# Fitting a helical minibinder to a DUF1641 protein

How do you hold on to a surface made mostly of hydrocarbon? That was the problem posed by this site on a DUF1641 domain-containing protein from Paenibacillus. Its helices displayed leucine, isoleucine, methionine and alanine, bordered by charged and amide side chains. A partner had to cover the oily parts without stranding polar groups away from water.

The target sequence was: MANKITLETIEQYQHQVERKLVTIKDVFDKEYEVEIDNVFVTSKIEKIHKEILEIIAEIHQQTDISEKEAMQILKLLPLLTIREFTDVPIPEKLSFIELVGIVIKLSDGGILEAVHKELPKKELRKIENNKDVNQQVMNAAGQLALVLTNK

The starting design, a 70-residue minibinder, was: MLWELLKILSQMVYVYVKLRKAIRKLEEAEKNGKSEAIIEKYKKMIEKFENQLGKLVKKLKELFEEQKRS

Structure prediction before any mutation:
Amino acid sequence: MANKITLETIEQYQHQVERKLVTIKDVFDKEYEVEIDNVFVTSKIEKIHKEILEIIAEIHQQTDISEKEAMQILKLLPLLTIREFTDVPIPEKLSFIELVGIVIKLSDGGILEAVHKELPKKELRKIENNKDVNQQVMNAAGQLALVLTNK
Amino acid sequence: MLWELLKILSQMVYVYVKLRKAIRKLEEAEKNGKSEAIIEKYKKMIEKFENQLGKLVKKLKELFEEQKRS
């Protein structure tokens, strides 16, 4: 029997979703427990998308990006996903350079990859498959490409 | 598709950083009167990175056209 949508039903979605507990290992085989959201709610996915666009804009303004920092740009998506949907303590409102620093530390420890492997793949696809956001990211990348190819 | 876009972006920025470094090394070599062999080496590196950047921009344009037709 189907339920009716009520104000209580609508308001419950602002509470913390159910999480699973997983055990991961760092590069020294030390074990850590991580709590991971079973469902990735839309508002947090949109927060990640907004931050990706802001980071691209910040890269557009940067003049002193290193080779190592440039290589980490693609890892910012997994980092932000882990921040929003797990209890791994990654601060909010960090600059591009600060985020890259955390990516490097978590990657050196093996934590980034180990946690990302445990994320629900069905929910990860929700982050990847937004046509409007992909268009906005593509437009921003195109604008950056013009800057990079002009002297 | 978001992952692929960020991968291309990361590679474009990386190649650009290498390109700027090679340009600075060429300028230094010319200023310091280095051999023609050394100068030609850096010119070839610059050409290589410019070609790589052009290929990445072309790949980005292909994704853009693909999305329009979907």

Every structure and binding effect here was a computed estimate, and none was measured.

The binder met the target with two helices. Each step made substitutions in the baseline, the best binder so far, and only improvements were carried forward.

## Step 1: L5F, V13A, L53I and L60V

This variant gave a large loss of predicted affinity. On the binder's first helix, V13 had rested against target I65, A70 and I73, whereas alanine only grazed that patch. F5 kept leucine's partners, while on the second helix I53 traded target T149 for A145, and V60 traded A141 for M138. A gap at position 13 was a plausible cause, though it was not isolated.

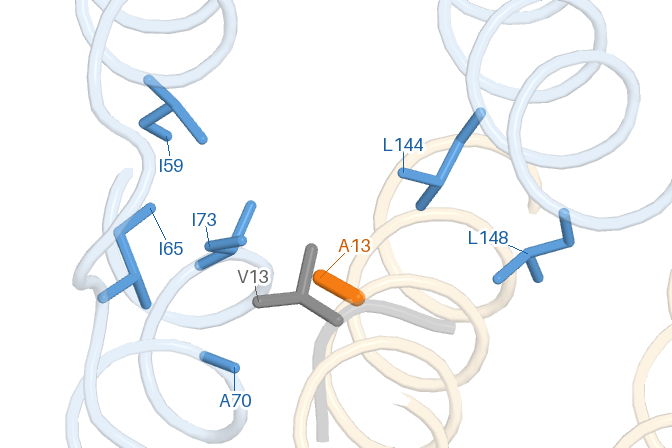
V13A near target I65, A70 and I73, with the old side chain gray, the new one orange and target residues blue. In every panel, a dashed line is a polar contact in that particular model; the text follows the consensus of the predictions, so the two can differ.

## Step 2: L2F, K21L, L60F and L63V

This variant was judged likely to bind far less avidly than the baseline, and it could not be placed reliably. Binder L2 had nestled against target L77, E128 and V137, and L60 against A141, while K21 and L63 were peripheral. Either new ring might have crowded the interface.

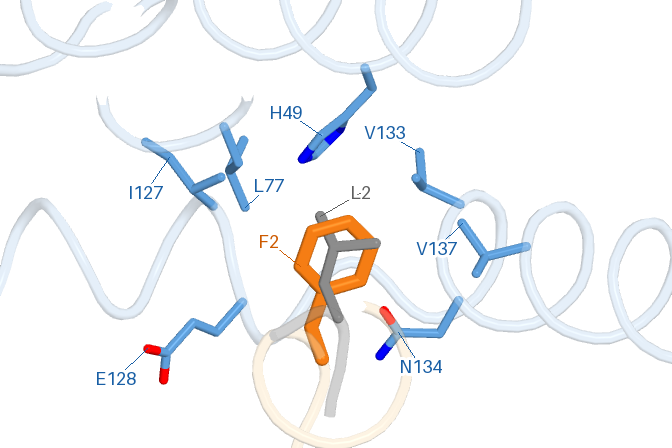
L2F near target L77, E128 and V137.

## Step 3: L2M and W3F

In the prediction, this variant engaged the target about as strongly as the baseline did. Binder M2 kept target L77 and E128, gave up V137 and reached H49 and V133. The smaller ring of F3 held target L74 but lost P78, and both positions lost their hydrogen bonds to E128. Those bonds were apparently replaceable, but a tie left the baseline standing.

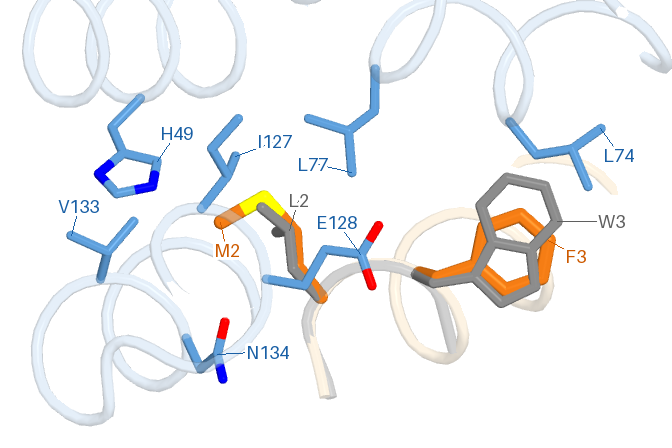
L2M and W3F near target H49, L74, L77 and E128.

## Step 4: L6V and Y14K

This pair destabilized the modelled complex. Binder L6 had reached target I52, L74 and L77, but the shorter valine met only I73 and L74. Lysine at 14 kept target M71 and lost E67, despite their opposite charges. Both changes may have thinned the packing along the first helix.

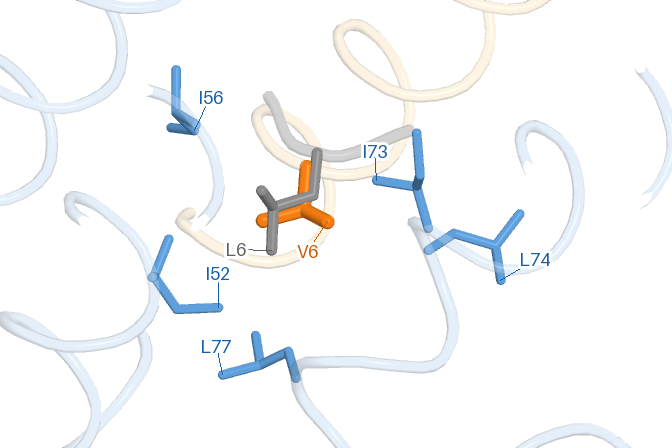
L6V near target I52, I73, L74 and L77.

## Step 5: L2M, L5I, L6D and Q67L

Relative to the baseline, predicted binding deteriorated sharply, and no dependable arrangement emerged. The changes at binder positions 2 and 5 stayed hydrophobic, and Q67L removed a hydrogen bond to the backbone of target K131. The main suspect was aspartate at 6, which would have buried a charge among target I52, L74 and L77.

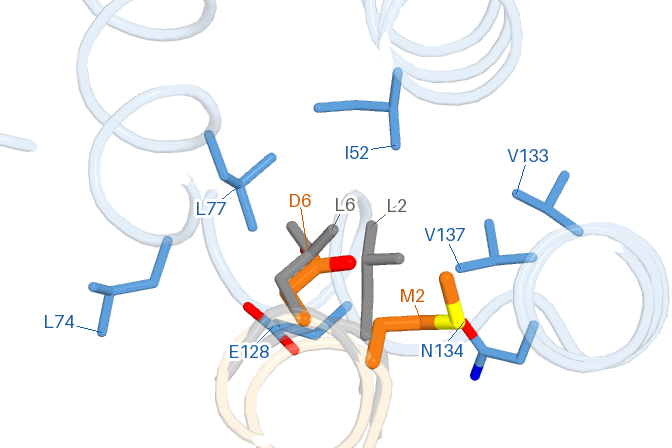
L2M and L6D, laid onto the earlier design's pose, near target I52, L74, L77 and E128.

## Step 6: L60M and F64V

Placed in the baseline, these substitutions left predicted binding about where it was. On the second helix, M60 kept target A141 and added M138, while V64 kept M138 and lost Q135. The ring at 64 seemed dispensable in this combination, but neither change was kept.

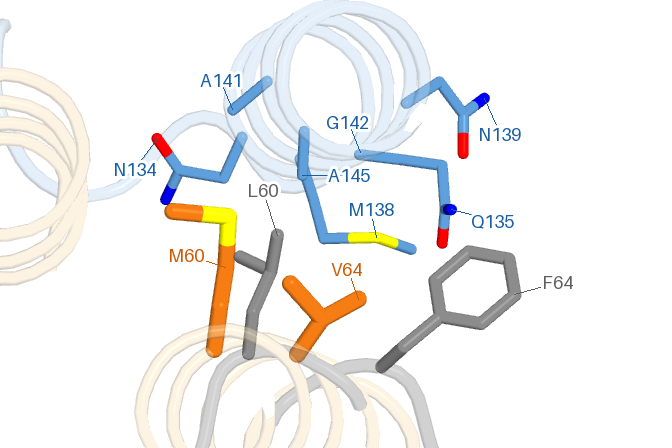
F64V and L60M near target Q135, M138 and A141.

## Step 7: L2N, L60Y, F64Y and Q67R

Predicted affinity fell steeply for this variant, which lacked a credible binding geometry. Asparagine put an amide where binder L2 had covered target L77 and V137. The other changes brought bulkier, polar groups toward target A141, M138 and K131. Either burying polarity or crowding could have been responsible.

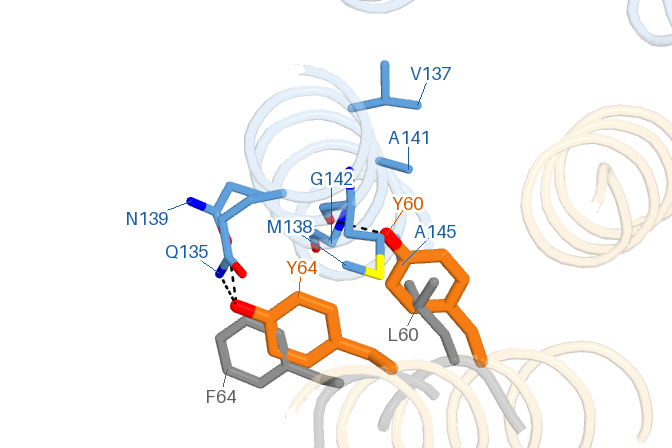
L60Y and F64Y near target Q135, M138 and A141.

## Step 8: L6V, S10I, V17T and F64T

This variant was expected to bind much less avidly than the baseline. Binder V6 made only glancing contacts, and I10 reached target I59 but lost serine's hydrogen bond to the A70 backbone. T17 left target E67, and T64 kept only M138. Valine, isoleucine and threonine all branch close to the backbone and suit helices less well than leucine, which may have compounded the looser fit.

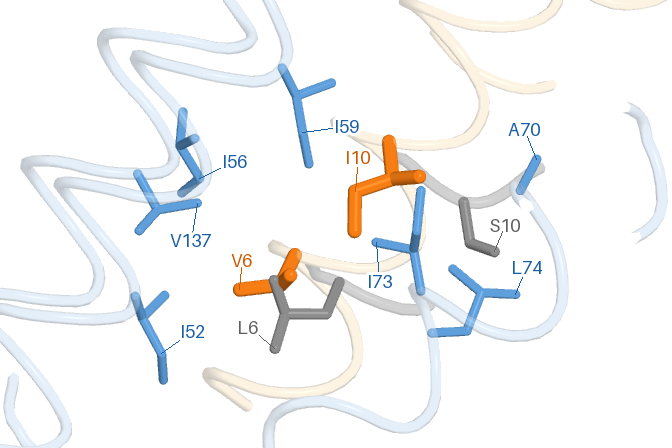
S10I and L6V near target I52, I59, A70 and L74.

## Step 9: L6Y

With this substitution alone, the binder was predicted to engage the target far less strongly, and its position became uncertain. Leucine had fitted among target I52, L74 and L77, where a rigid ring tipped with a hydroxyl probably could not. Together with the valine and aspartate variants, this suggested a pocket selective for both shape and hydrophobicity.

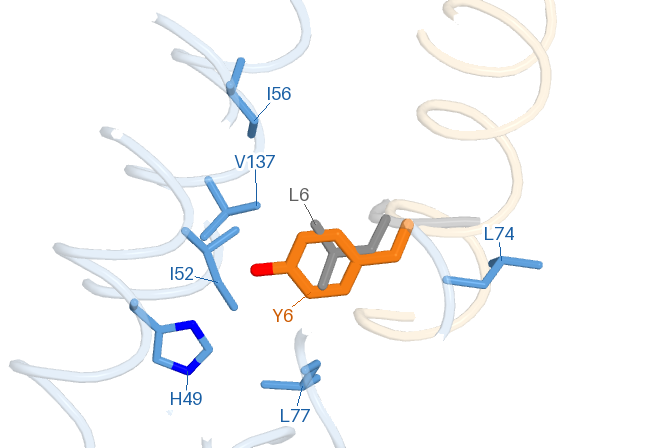
L6Y near target I52, L74 and L77.

## Step 10: L2T, L5H, M12I and L63M

These substitutions severely destabilized the computed complex, leaving no trustworthy contacts to inspect. Binder L2 and L5 had both covered target V137, and both became polar, which was a likely liability. Changing binder M12, beside target A145 and L148, or the peripheral L63 might also have contributed.

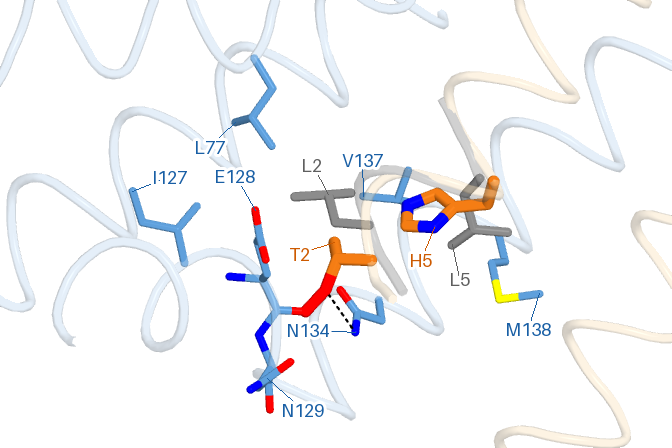
L2T and L5H near target L77, V137 and M138.

## Step 11: L5V, L6E, M12A and Y16D

Against the baseline, modelled binding worsened greatly, again without a convincing placement. Glutamate brought a charge to the oily pocket of binder L6, as aspartate had. The other changes shrank side chains that had covered target M138, A145 and L148, so blame could not be assigned to one position.

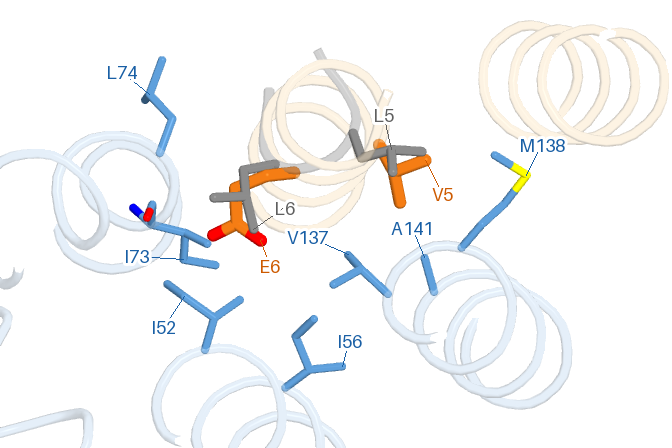
L6E and L5V, laid onto the earlier design's pose, near target I52, L74, V137 and M138.

## Step 12: L5M and V17Y

Introduced into the baseline, this pair shifted predicted binding unfavorably. Binder M5 lost target M138. Y17 left target E67, lay along the loop at D64 and I65, and hydrogen-bonded to the backbones of I59 and Q62. Meanwhile, binder S10 and K18 lost packing, so accommodating the ring may have displaced the helix at a cost the new bonds did not repay.

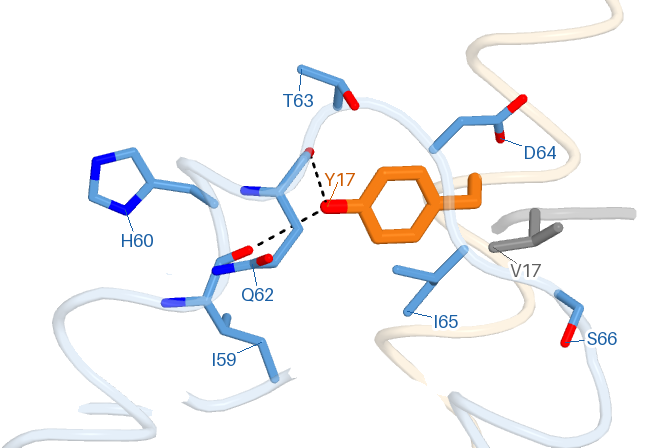
V17Y near target I59, Q62, D64 and I65.

## Step 13: L2Y

This single change brought a large drop in predicted affinity, with no well-defined complex. The space bounded by target L77, E128 and V137 had accepted leucine or flexible methionine. Tyrosine was probably too broad and stiff, as phenylalanine may have been.

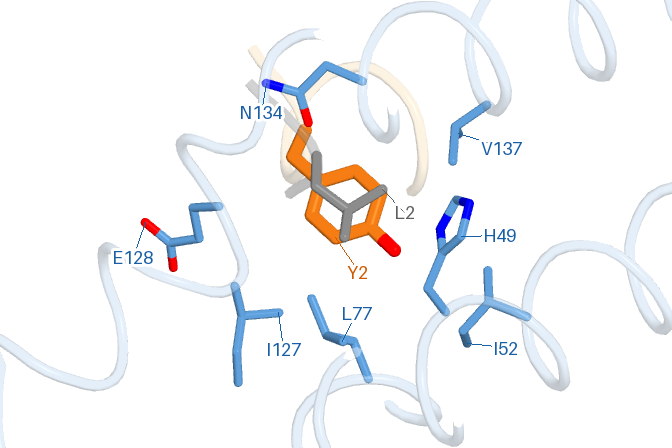
L2Y near target H49, L77, E128 and V137.

## Step 14: L2S

The L2S variant was likely, by the prediction, to bind far less avidly than the baseline, and it too could not be positioned with confidence. Serine could hardly have crowded anything, but would have left target L77 and V137 uncovered. Position 2 therefore seemed to need hydrophobic filling as well as a limit on bulk.

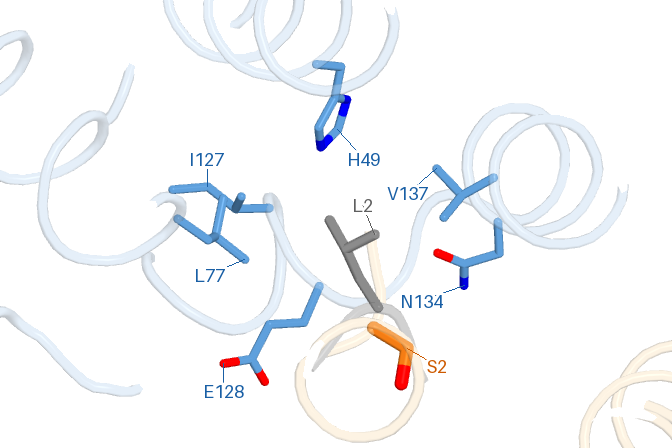
L2S near target L77, E128 and V137.

## Step 15: Y16E, K18L, L53F and F64L

As modelled, this variant engaged the target about as strongly as the baseline did. Binder E16 still touched target L148, and L18 still touched E67. F53 traded target T149 for L144 and A145, while L64 kept only M138. These positions looked forgiving, although gains and losses could have cancelled. The starting design remained the baseline.

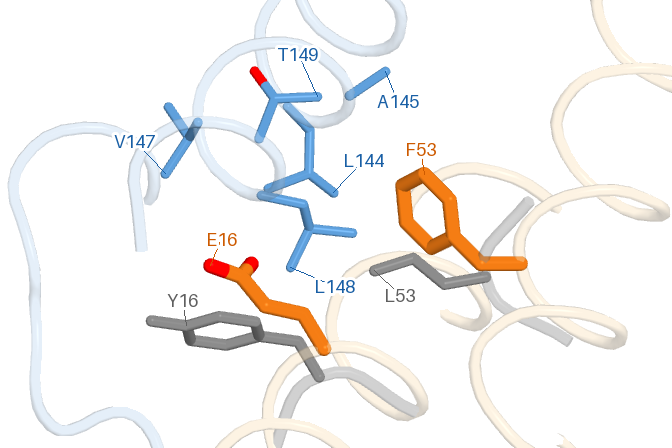
L53F and Y16E near target L144, A145, L148 and T149.

## Step 16: F64N and Q67L

This pair stabilized the predicted complex and became the new baseline. Binder N64 still touched target M138 and now hydrogen-bonded to Q135, amide to amide. L67 gave up glutamine's bond to the target K131 backbone and lay against N134 and Q135. Swapping the polar and hydrophobic roles apparently suited this mixed edge, though neither change was tested alone.

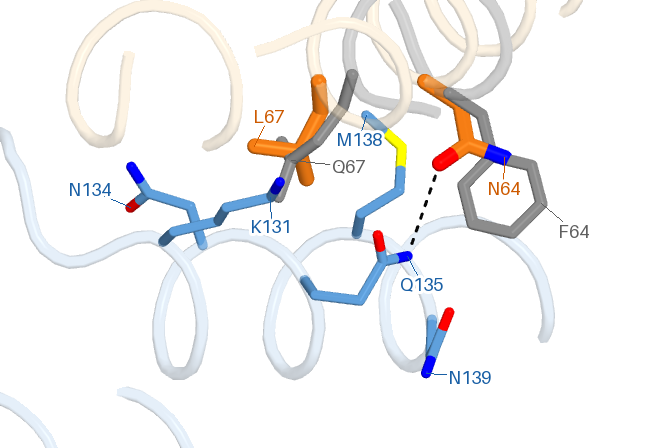
Q67L and F64N near target K131, N134, Q135 and M138.

## Step 17: V17A

Relative to the new baseline, computed binding improved, and the substitution was kept. Alanine touched target E67 just as valine had. Elsewhere, binder V57 reached target A145 and L6 lost L74, so the contacts offered no clear explanation. Alanine's small size and preference for helices may have helped, consistent with the poorer threonine and tyrosine variants.

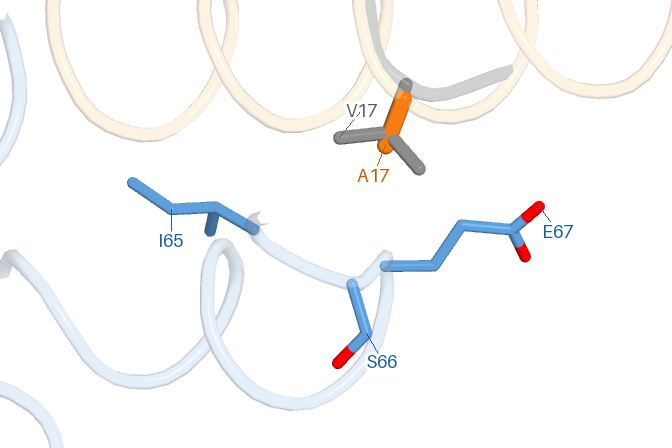
V17A near target I65, S66 and E67.

## Step 18: L2M, L5I, S10A and V13L

Added to the baseline, these substitutions shifted predicted binding favorably and were retained. Binder L13 kept target I65 and I73, let go of A70, and reached I59, L144 and L148, bridging target helices. I5 preserved leucine's contacts, M2 lost target V137, and M2 and A10 both gave up hydrogen bonds. Binder K21 also gained a salt bridge with target E67.

Better filling at 13 was an attractive explanation, mirroring the V13A variant, but it was not isolated. L2M, L5I and Q67L had now all appeared in improved designs, strengthening the case against L6D in step 5.

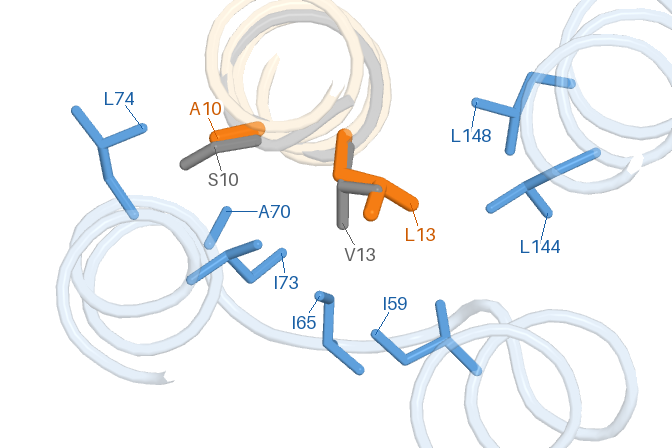
V13L and S10A near target I59, I65, I73, L144 and L148.

## What the target asked of a binder

The best design carried L2M, L5I, S10A, V13L, V17A, F64N and Q67L. It had a confidently modelled interface and was predicted to bind far better than the start.

Its sequence was: MMWEILKILAQMLYVYAKLRKAIRKLEEAEKNGKSEAIIEKYKKMIEKFENQLGKLVKKLKELNEELKRS

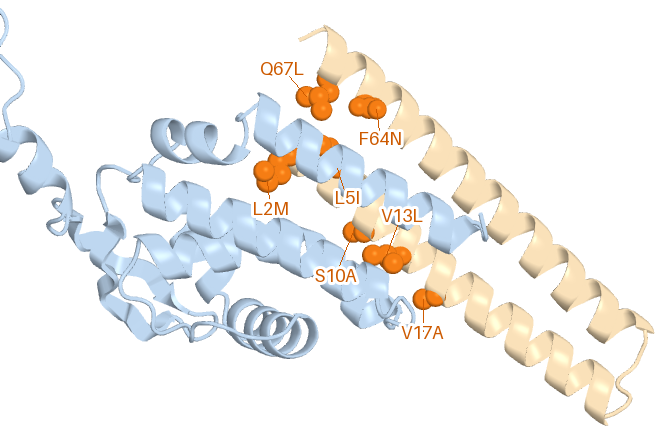
The final complex, with the target pale blue, the binder pale orange and side chains that differ from the start as orange spheres.

The predictions favored an aliphatic stripe along the binder's first helix. The firmest evidence concerned positions 2 and 6, beside target L77, which preferred leucine or methionine at 2 and leucine at 6. The best design also had isoleucine at 5 against target V137 and M138, and leucines at 9 and 13 reaching L144. Small alanines at 10 and 17 accompanied them.

At the margins, the predictions favored mixed chemistry, with binder N64 bonding to target Q135, L67 packing alongside, and K21 pairing with target E67. They argued against aromatic rings or polar groups at binder positions 2 and 6, shortening at 6 or 13, and bulk at 17, although several of those warnings rested on combined substitutions. Overall, they favored a close hydrophobic fit in the center over extra hydrogen bonds.